# A nanobody against bacterial acylphosphatase

An aspartate on a short loop, with a glutamate two positions before it, forms an acidic corner at one edge of this site on bacterial acylphosphatase. The rest of the site is mostly β-sheet. The binder is a nanobody (VHH), and both chains are numbered sequentially rather than by an antibody scheme.

Target sequence: MEAEKENGQVRLTIHVAGRVQGVFFRESARRKAIELGLTGYARNELDGSVTLEVEGNVQQAKHFLDWCRKGPPLARVQQVIYRVAPSRQEFIGFVVQ

Starting nanobody: DVQLVESGGGLVQAGGSLGLSCAASGTISSIGIMGWYRQAPGKQREMVATSFSGGYTNYADSAKGRFTISRDNAKNTVYLQMNSLKPEDTAVYYCNYRSLGPDYKIKKYWGQGTQVTVSS

The predicted pose of the binder on its target:
């Protein structure tokens, strides 16, 4: 067996712009993160954007990022910018802020 | 450390125009989100305009159609062109920079502010 190398745990920092506040984005993100086994948080920003950070398996983090590009049905995501780093295992669960 | 220096504020008559600039210097690892906020006496600080590194811009309703944010990534500078100014635009205007992360905290930097006064 050649086990697929898990390249470690990652941390994604994600900023989502568009019509993304007041559309259940953060709660939907929490549910998606739990589904994918990720920990982190989602926070509304004063500029109308949402900031999210997630930690976990790189493949599941990528799926989460792909989800953020669409968001929940009422959202209109216009831009997603993000950065990847090694995980520091700083989160327990996923918190909506 | 990042330093933000605003310039361009001043006194202008209603209906006039004013251009603000904000130069960022110091250790900039990536350009994330730059923006302009304002605070009038006795009021909460409010967003005026923001610019994401990918080109998305957002404006407060009070600024739409009158104000234009732009940026020069090579100079780490963000601009705010303000046209058709009203006395209600009188405030201290602050430049803001938010890092893209993920240096294990998202850093927010504020300038010292520049006063804009619009006379009637």
């Amino acid at each position: 067996m050649e086990a697929e190398k898990e390249n470690g745990q990652v941390r994604l920092t994600i900023h989502v712009a568009g019509r993304v506040q007041g559309v259940f984005f953060r709660e939907s993100a929490r549910r998606k993160a739990i589904e994918l086994g990720l920990t982190g948080y989602a926070r509304n920003e004063l500029d109308g954007s949402v900031t999210l950070e997630v930690e976990g398996n790189v493949q599941q983090a990528k799926h989460f990022l792909d989800w953020c590009r669409k968001g929940p049905p009422l959202a209109r995501v216009q831009q997603v910018i993000y950065r990847v780093a090694p995980s520091r295992q700083e989160f327990i669960g996923f918190v909506v802020q | 450390d990042v330093q933000l220096v605003e310039s361009g504020g001043g006194l202008v008559q209603a209906g006039g125009s004013l251009g603000l600039s904000c130069a960022a210097s110091g250790t900039i690892s990536s350009i994330g989100i730059m923006g302009w906020y304002r605070q009038a006496p006795g009021k909460q600080r409010e967003m005026v305009a923001t610019s994401f590194s990918g080109g998305y811009t957002n404006y407060a309703d009070s600024a739409k159609g009158r104000f234009t944010i732009s940026r020069d990534n090579a100079k780490n500078t963000v601009y705010l062109q303000m046209n058709s100014l009203k006395p209600e635009d009188t405030a201290v205007y602050y430049c803001n920079y938010r890092s893209l992360g993920p240096d294990y905290k998202i850093k927010k930097y504020w300038g010292q502010g520049t006063q804009v006064t619009v006379s009637s």

The aspartate is target Asp47, which meets binder Met47, Thr50, Asn58 and Arg98. Binder Phe52 and Tyr56 in CDR2 lie on the sheet, and CDR3 reaches toward target Arg83.

All structures and effects here come from computational predictions of the interface, not from measurements. Each mutant is built on, and compared with, the best design so far, called the template. Substitutions always refer to the binder.

## p.Tyr104Thr and p.Lys107Gly

With p.Tyr104Thr and p.Lys107Gly in place, predicted binding is stronger than for the starting nanobody. In CDR3, Tyr104 rests against target Arg11 and Arg88, whereas threonine has no steady partner, and position 107 has none before or after. Binder Thr50 gains a hydrogen bond to target Asp47, while binder Lys108 loses its salt bridge to target Glu45. These contacts do not clearly explain the gain or assign it to either substitution. This mutant becomes the template.

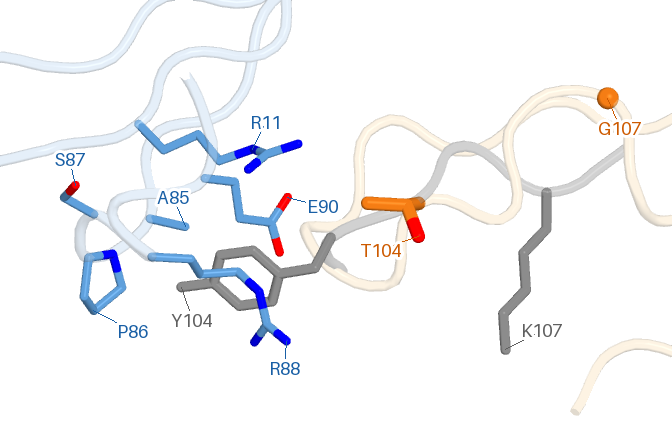
p.Tyr104Thr and p.Lys107Gly with target Arg11 and Arg88, showing old side chains in gray, new ones in orange and target residues in blue. The close-ups each come from a single predicted structure, whose polar contacts are dashed; the description keeps to bonds found in a majority of the models.

## p.Ser30Asp

Compared with the template, p.Ser30Asp produces equivalent predicted binding. Ser30 in CDR1 has no lasting contact, and aspartate forms a salt bridge with target Arg83. An exposed charge pair may only just repay the cost of displacing water. The template stays.

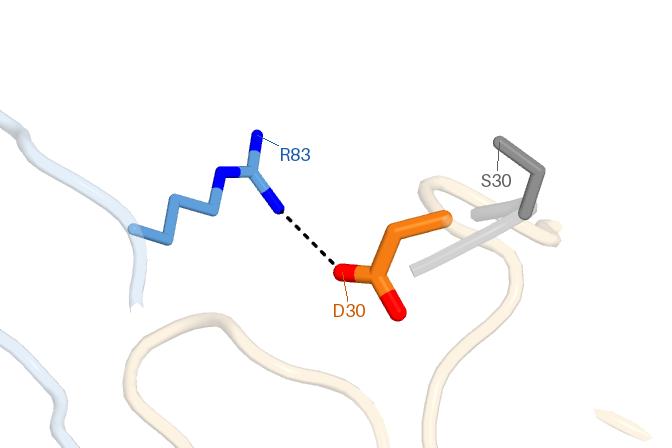
p.Ser30Asp with target Arg83, the old binder overlaid on the new pose.

## p.Phe52Ser, p.Ser53Thr and p.Gly55Gln

With p.Phe52Ser, p.Ser53Thr and p.Gly55Gln, the modelled association deteriorates sharply, and no reliable pose emerges. Phe52 covers target His15, Ala17, Ser49 and Ile81, while Ser53 and Gly55 only graze the region around target Gln79. Losing the ring is the likeliest cause, although the three CDR2 changes are not separated. The mutant is dropped.

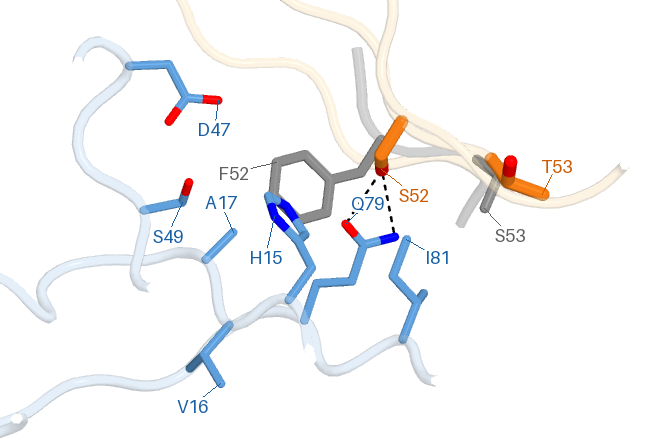
p.Phe52Ser and p.Ser53Thr with target His15, Ala17, Ser49, Gln79 and Ile81.

## p.Pro102Glu

p.Pro102Glu leaves predicted binding essentially unchanged. Pro102 in CDR3 leans on target Ala85, and glutamate finds no consistent partner, suggesting that the proline contact contributes little. The template is kept.

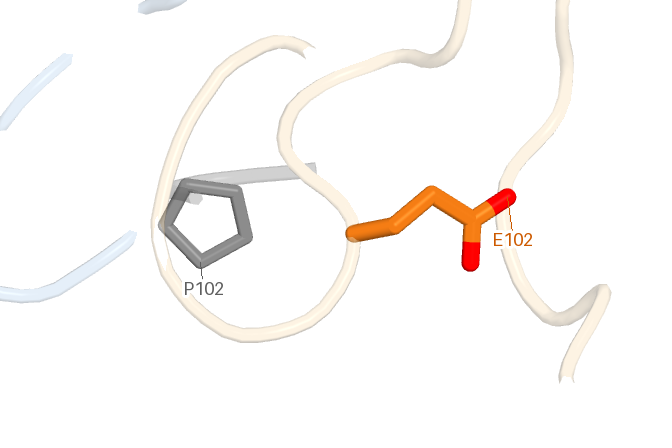
p.Pro102Glu, the old binder overlaid on the new pose, with no target residue near enough to draw.

## p.Asn58Ile and p.Thr104Phe

For the p.Asn58Ile and p.Thr104Phe mutant, predicted affinity decreases. Asn58 in CDR2 hydrogen bonds to the backbone of target Asp47, whereas isoleucine can only sit against that residue. Phe104 adds packing on target Arg88 where threonine has none. The lost hydrogen bond may be responsible, but the returning aromatic at 104 could also contribute. Neither is kept.

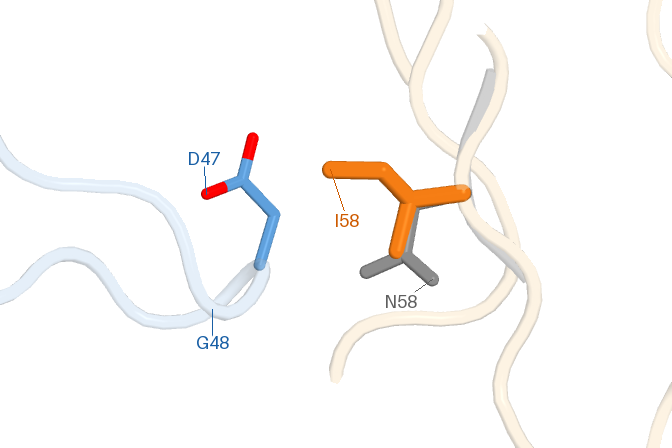
p.Asn58Ile with target Asp47 and Gly48.

## p.Arg98Phe and p.Pro102Glu

Here is what p.Arg98Phe and p.Pro102Glu do: they lower predicted affinity greatly, leaving no dependable pose. Arg98 in CDR3 forms salt bridges with target Glu45 and Asp47, which an uncharged ring cannot replace. Since p.Pro102Glu alone is neutral, the loss of arginine is the probable cause. The template stands.

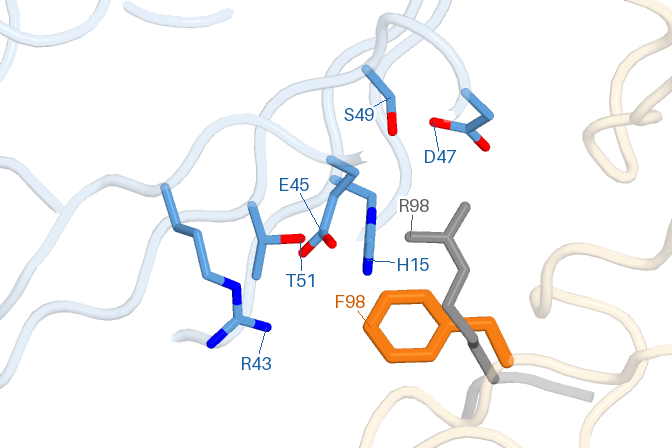
p.Arg98Phe with target Glu45, Asp47 and Ser49.

## p.Arg98Phe and p.Lys108Arg

With p.Arg98Phe and p.Lys108Arg in place, predicted binding is far weaker than for the template, and the pose is uncertain. The bridges from Arg98 to target Glu45 and Asp47 are again removed. An arginine at 108, where lysine has no steady contact, apparently cannot stand in for them. The pair is discarded.

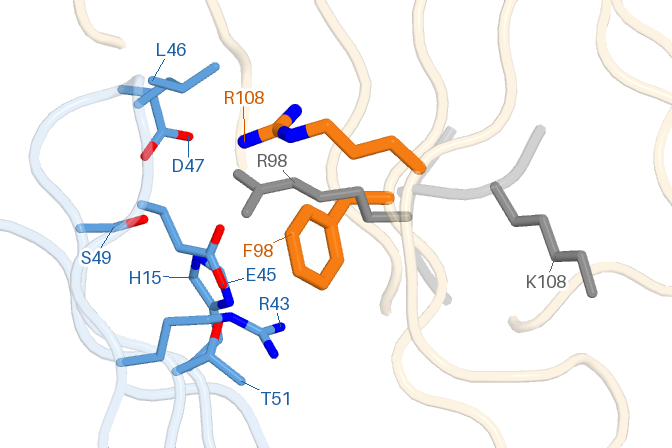
p.Arg98Phe and p.Lys108Arg with target Arg43, Glu45 and Asp47.

## p.Ile31Leu and p.Lys108Arg

Relative to the template, p.Ile31Leu and p.Lys108Arg give about the same predicted binding. Ile31 in CDR1 brushes target Ile81, and leucine loses that touch. Arg108 in CDR3 gains a salt bridge to target Glu45 but also approaches target Arg43, so attraction and repulsion may cancel. The template is unchanged.

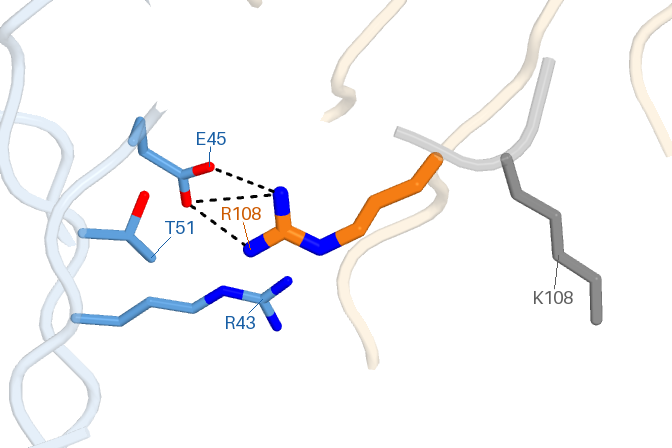
p.Lys108Arg with target Arg43, Glu45 and Thr51.

## p.Ile31Ser, p.Tyr56Ser and p.Asn58Tyr

With p.Ile31Ser, p.Tyr56Ser and p.Asn58Tyr, the computed association falls off steeply, without a trustworthy pose. Tyr56 spans target Ala17, Gly18, Gln78 and Gln79, a surface too broad for serine. The Asn58 amide that bonds to target Asp47 also goes, as does the light touch of Ile31 on target Ile81. Their shares are unclear, and none is retained.

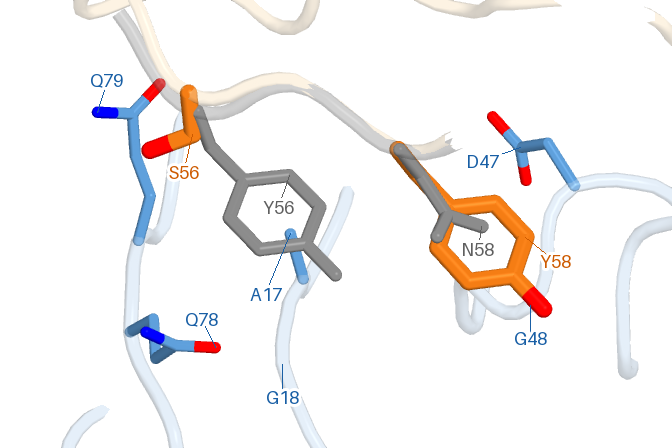
p.Tyr56Ser and p.Asn58Tyr overlaid on the earlier pose, with target Ala17, Gly18, Asp47, Gln78 and Gln79.

## p.Asn58Tyr

p.Asn58Tyr alone greatly weakens predicted binding. Tyrosine lies against target Asp47 and Gly48, but the hydrogen bond to the Asp47 backbone is lost, along with binder Thr50's bond to that residue. Together with the isoleucine mutant, this suggests that the loop needs a compact polar partner more than extra packing. Asn58 stays.

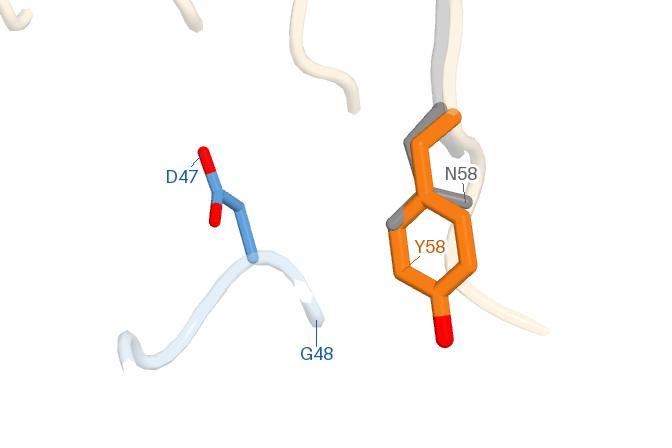
p.Asn58Tyr with target Asp47 and Gly48.

## p.Asn58Tyr, p.Arg98Leu and p.Ser99Gly

Predicted affinity of the p.Asn58Tyr, p.Arg98Leu and p.Ser99Gly mutant drops heavily, and its placement is unresolved. Target Asp47 loses both the Asn58 hydrogen bond and the Arg98 charge, while Ser99 only skims target His15 to begin with. Since p.Asn58Tyr is very damaging alone, little can be inferred about the other two. The template remains.

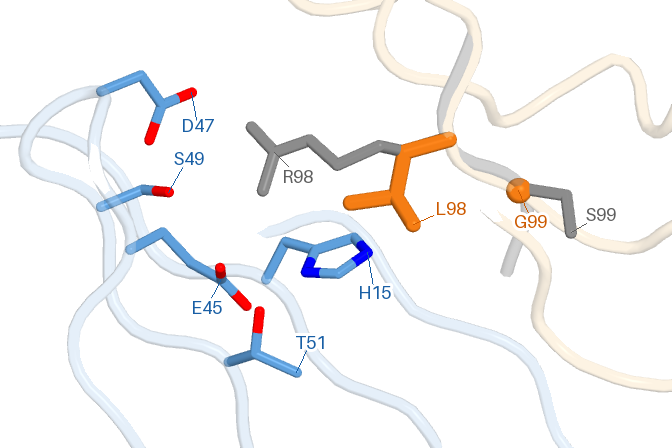
p.Arg98Leu and p.Ser99Gly overlaid on the earlier pose, with target His15, Glu45 and Asp47.

## p.Ile31Leu, p.Pro102Glu and p.Lys108Arg

Here is what p.Ile31Leu, p.Pro102Glu and p.Lys108Arg do together: they raise predicted affinity. Position 102 leaves target Ala85, and its glutamate now packs and forms a salt bridge with target Arg83. Arg108 again pairs with target Glu45 near Arg43, and Leu31 has no steady contact. Binder Thr50 loses its hydrogen bond to target Asp47, and binder Leu100 its packing on target Tyr82.

p.Pro102Glu alone and the other two as a pair are neutral, so the gain appears to need the combination, perhaps because CDR3 settles differently. This mutant becomes the template.

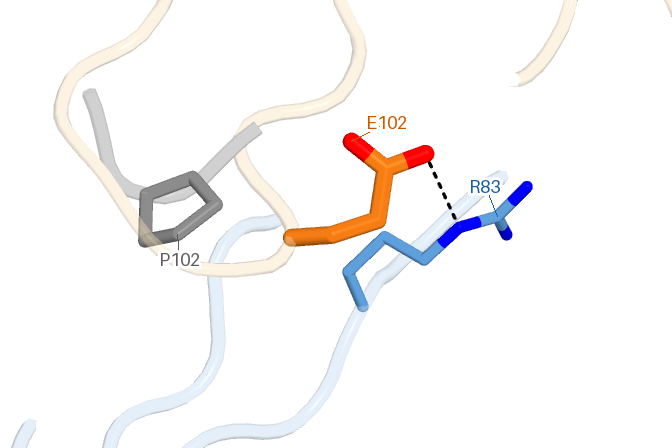
p.Pro102Glu with target Arg83, the old binder overlaid on the new pose.

## p.Phe52Trp, p.Leu100Phe and p.Gly101Leu

With p.Phe52Trp, p.Leu100Phe and p.Gly101Leu in place, modelled binding is weaker than for the template. Trp52 keeps the phenylalanine's contacts, adds target His15 and Val16, and hydrogen bonds to target Asp47. Phe100 spreads beyond target Ile81 and Arg83 to Thr13, His15 and Tyr82, while Leu101, like glycine, hardly reaches the target.

The backbone hydrogen bond to target Gln79 moves from binder Gly54 to Tyr56, and binder Glu102 stops packing on target Arg83. The added bulk may therefore displace neighbouring residues. The mutant is set aside.

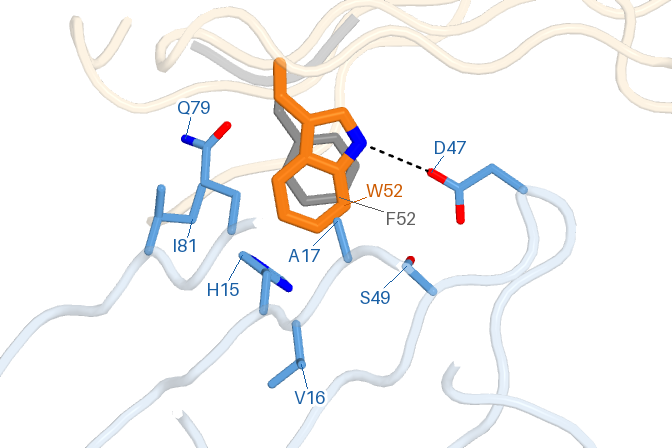
p.Phe52Trp with target His15, Val16, Ala17, Asp47, Ser49 and Ile81.

## p.Tyr56Asn, p.Arg98Gln and p.Leu100Asn

Against the template, p.Tyr56Asn, p.Arg98Gln and p.Leu100Asn produce much looser predicted binding, with no settled pose. Amides replace the ring over target Ala17 and Gly18, the charge facing target Glu45 and Asp47, and the leucine on target Ile81 and Arg83. Any of these losses could matter, and none of the substitutions is kept.

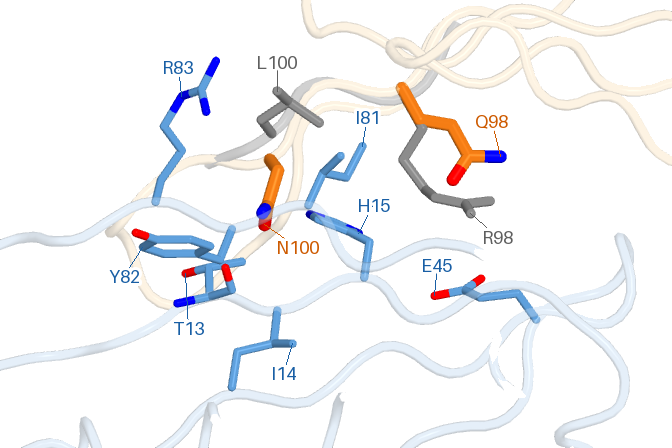
p.Arg98Gln and p.Leu100Asn overlaid on the earlier pose, with target His15, Glu45, Ile81 and Arg83.

## p.Phe52Tyr

With p.Phe52Tyr, the modelled association seems to deteriorate. The ring stays on target Ala17 and Ile81, trading its packing on target Ser49 for hydrogen bonds to Ser49 and Asp47. Binder Ser99 and Leu100 gain contacts with target His15, but binder Tyr56 lifts off target Gly18. The new bonds may not repay burying a hydroxyl and disturbing the adjacent ring. Phe52 stays.

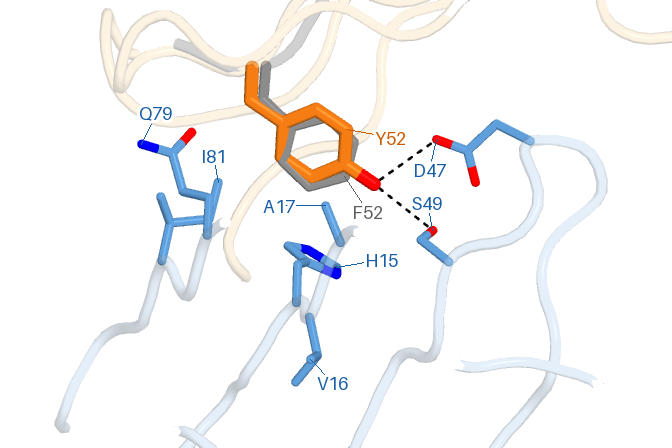
p.Phe52Tyr with target Ala17, Asp47, Ser49 and Ile81.

## p.Thr50Lys

p.Thr50Lys severely weakens predicted binding, and no credible pose is found. Thr50 in CDR2 sits against target Asp47, so a positive charge might look suitable. Lysine is probably too long for this spot, however, and binder Arg98 already pairs with the aspartate. Threonine is retained.

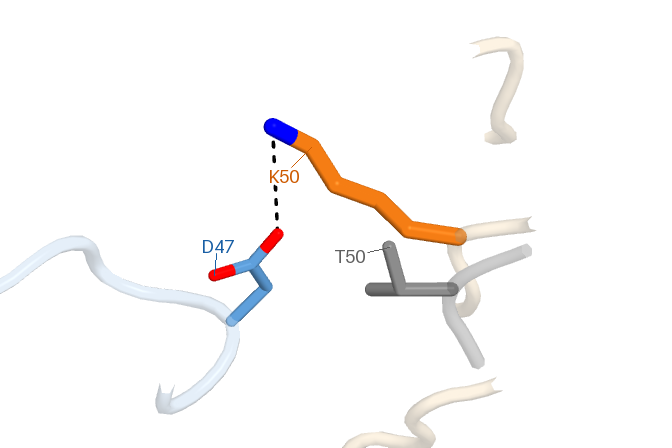
p.Thr50Lys with target Asp47.

## p.Tyr56Lys and p.Leu100Gly

For the p.Tyr56Lys and p.Leu100Gly mutant, computed affinity decreases drastically, and the pose is undetermined. A flexible, charged chain replaces the flat ring on target Ala17, Gly18, Gln78 and Gln79, and glycine leaves nothing to cover target Ile81 and Arg83. Lost packing at either position could explain the result. The template is kept.

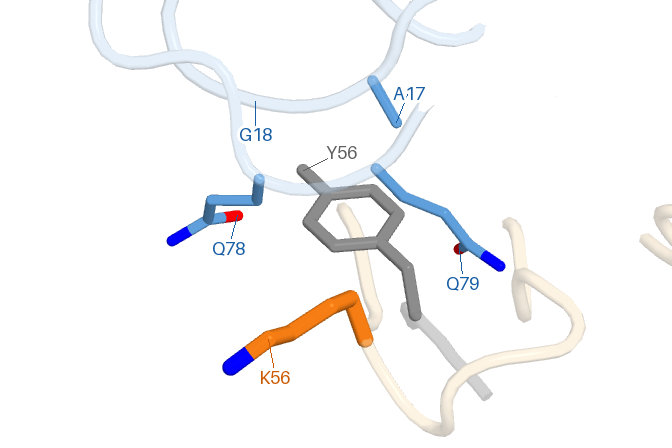
p.Tyr56Lys with target Ala17, Gly18, Gln78 and Gln79.

## p.Gly101Lys

Here is what p.Gly101Lys does: it lowers predicted affinity. Gly101 in CDR3 just touches target Thr13 and Arg83, lysine makes no steady contact, and binder Leu100 gains packing on target His15. The contacts do not explain the decline. Since Leu101 also appears in a poorer mutant, the loop may need glycine's backbone freedom. Gly101 stays.

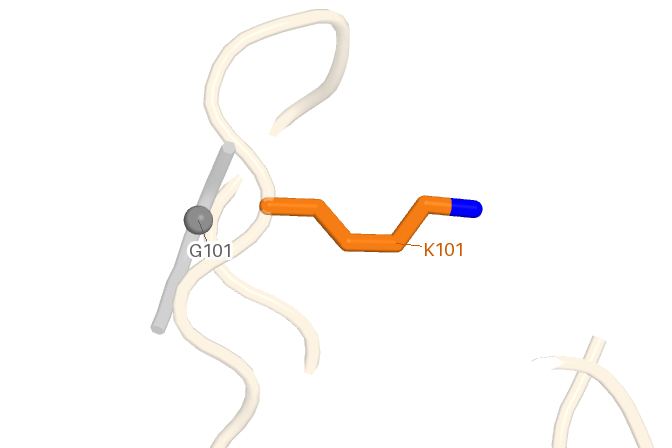
p.Gly101Lys, with no target residue close enough to show.

## p.Ser30Asp on the current template

With p.Ser30Asp in place, predicted binding is stronger than for the template. Ser30 grazes target Arg83, and this time aspartate has no steady contact. Binder Leu100 gains packing on target His15, while binder Ile33 loses target Ile81. The contacts give no clear reason, though longer-range attraction to target Arg83 is possible. The substitution is carried forward.

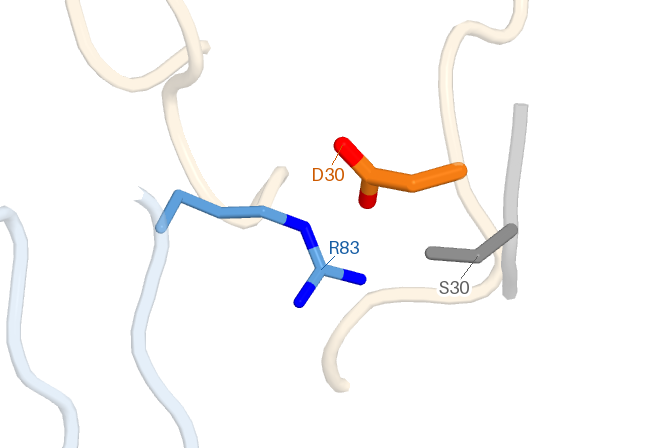
p.Ser30Asp with target Arg83.

## The resulting design

The best design carries p.Ser30Asp, p.Ile31Leu, p.Pro102Glu, p.Tyr104Thr, p.Lys107Gly and p.Lys108Arg. It has a confidently modelled interface and far better predicted binding than the starting nanobody.

Final sequence: DVQLVESGGGLVQAGGSLGLSCAASGTISDLGIMGWYRQAPGKQREMVATSFSGGYTNYADSAKGRFTISRDNAKNTVYLQMNSLKPEDTAVYYCNYRSLGEDTKIGRYWGQGTQVTVSS

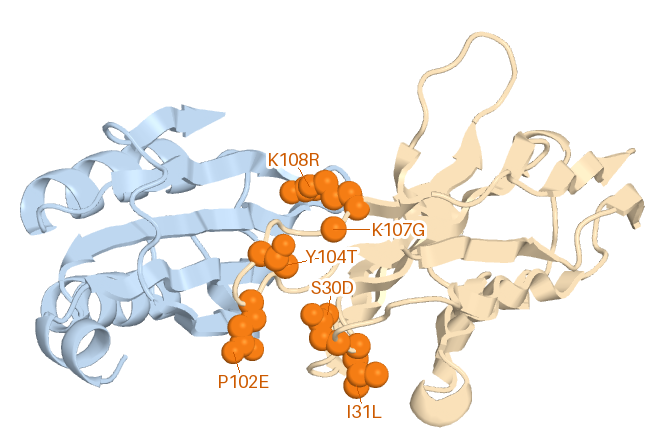
The final complex, with the target in pale blue, the binder in pale orange and side chains that differ from the start as orange spheres.

## What this target wants from a binder

At the acidic corner, the predictions favor binder Arg98 bridging target Glu45 and Asp47, Asn58 hydrogen bonding to the Asp47 backbone, and a small residue such as threonine at 50. Binder framework residues Tyr37 and Met47 also rest on this loop, but are not varied here.

On the sheet, they favor a plain phenyl ring at binder position 52, over target Ala17, Ser49 and Ile81, with Tyr56 beside it. Binder Leu100 covers target His15, Ile81 and Arg83, followed by a flexible Gly101. The case for Tyr56 and Leu100 rests only on combined mutants.

The gains come from the periphery and depend on context. Binder Asp30 helps on only one template, while Glu102 and Arg108 help as part of a combination, as do Thr104 and Gly107.

The predictions argue against removing the charge at binder position 98, placing bulky or nonpolar side chains at 58, putting lysine at 50 or 101, and shrinking or enlarging the ring at 52. Extra contacts alone are a poor guide, since several mutants that add them are predicted to bind less well.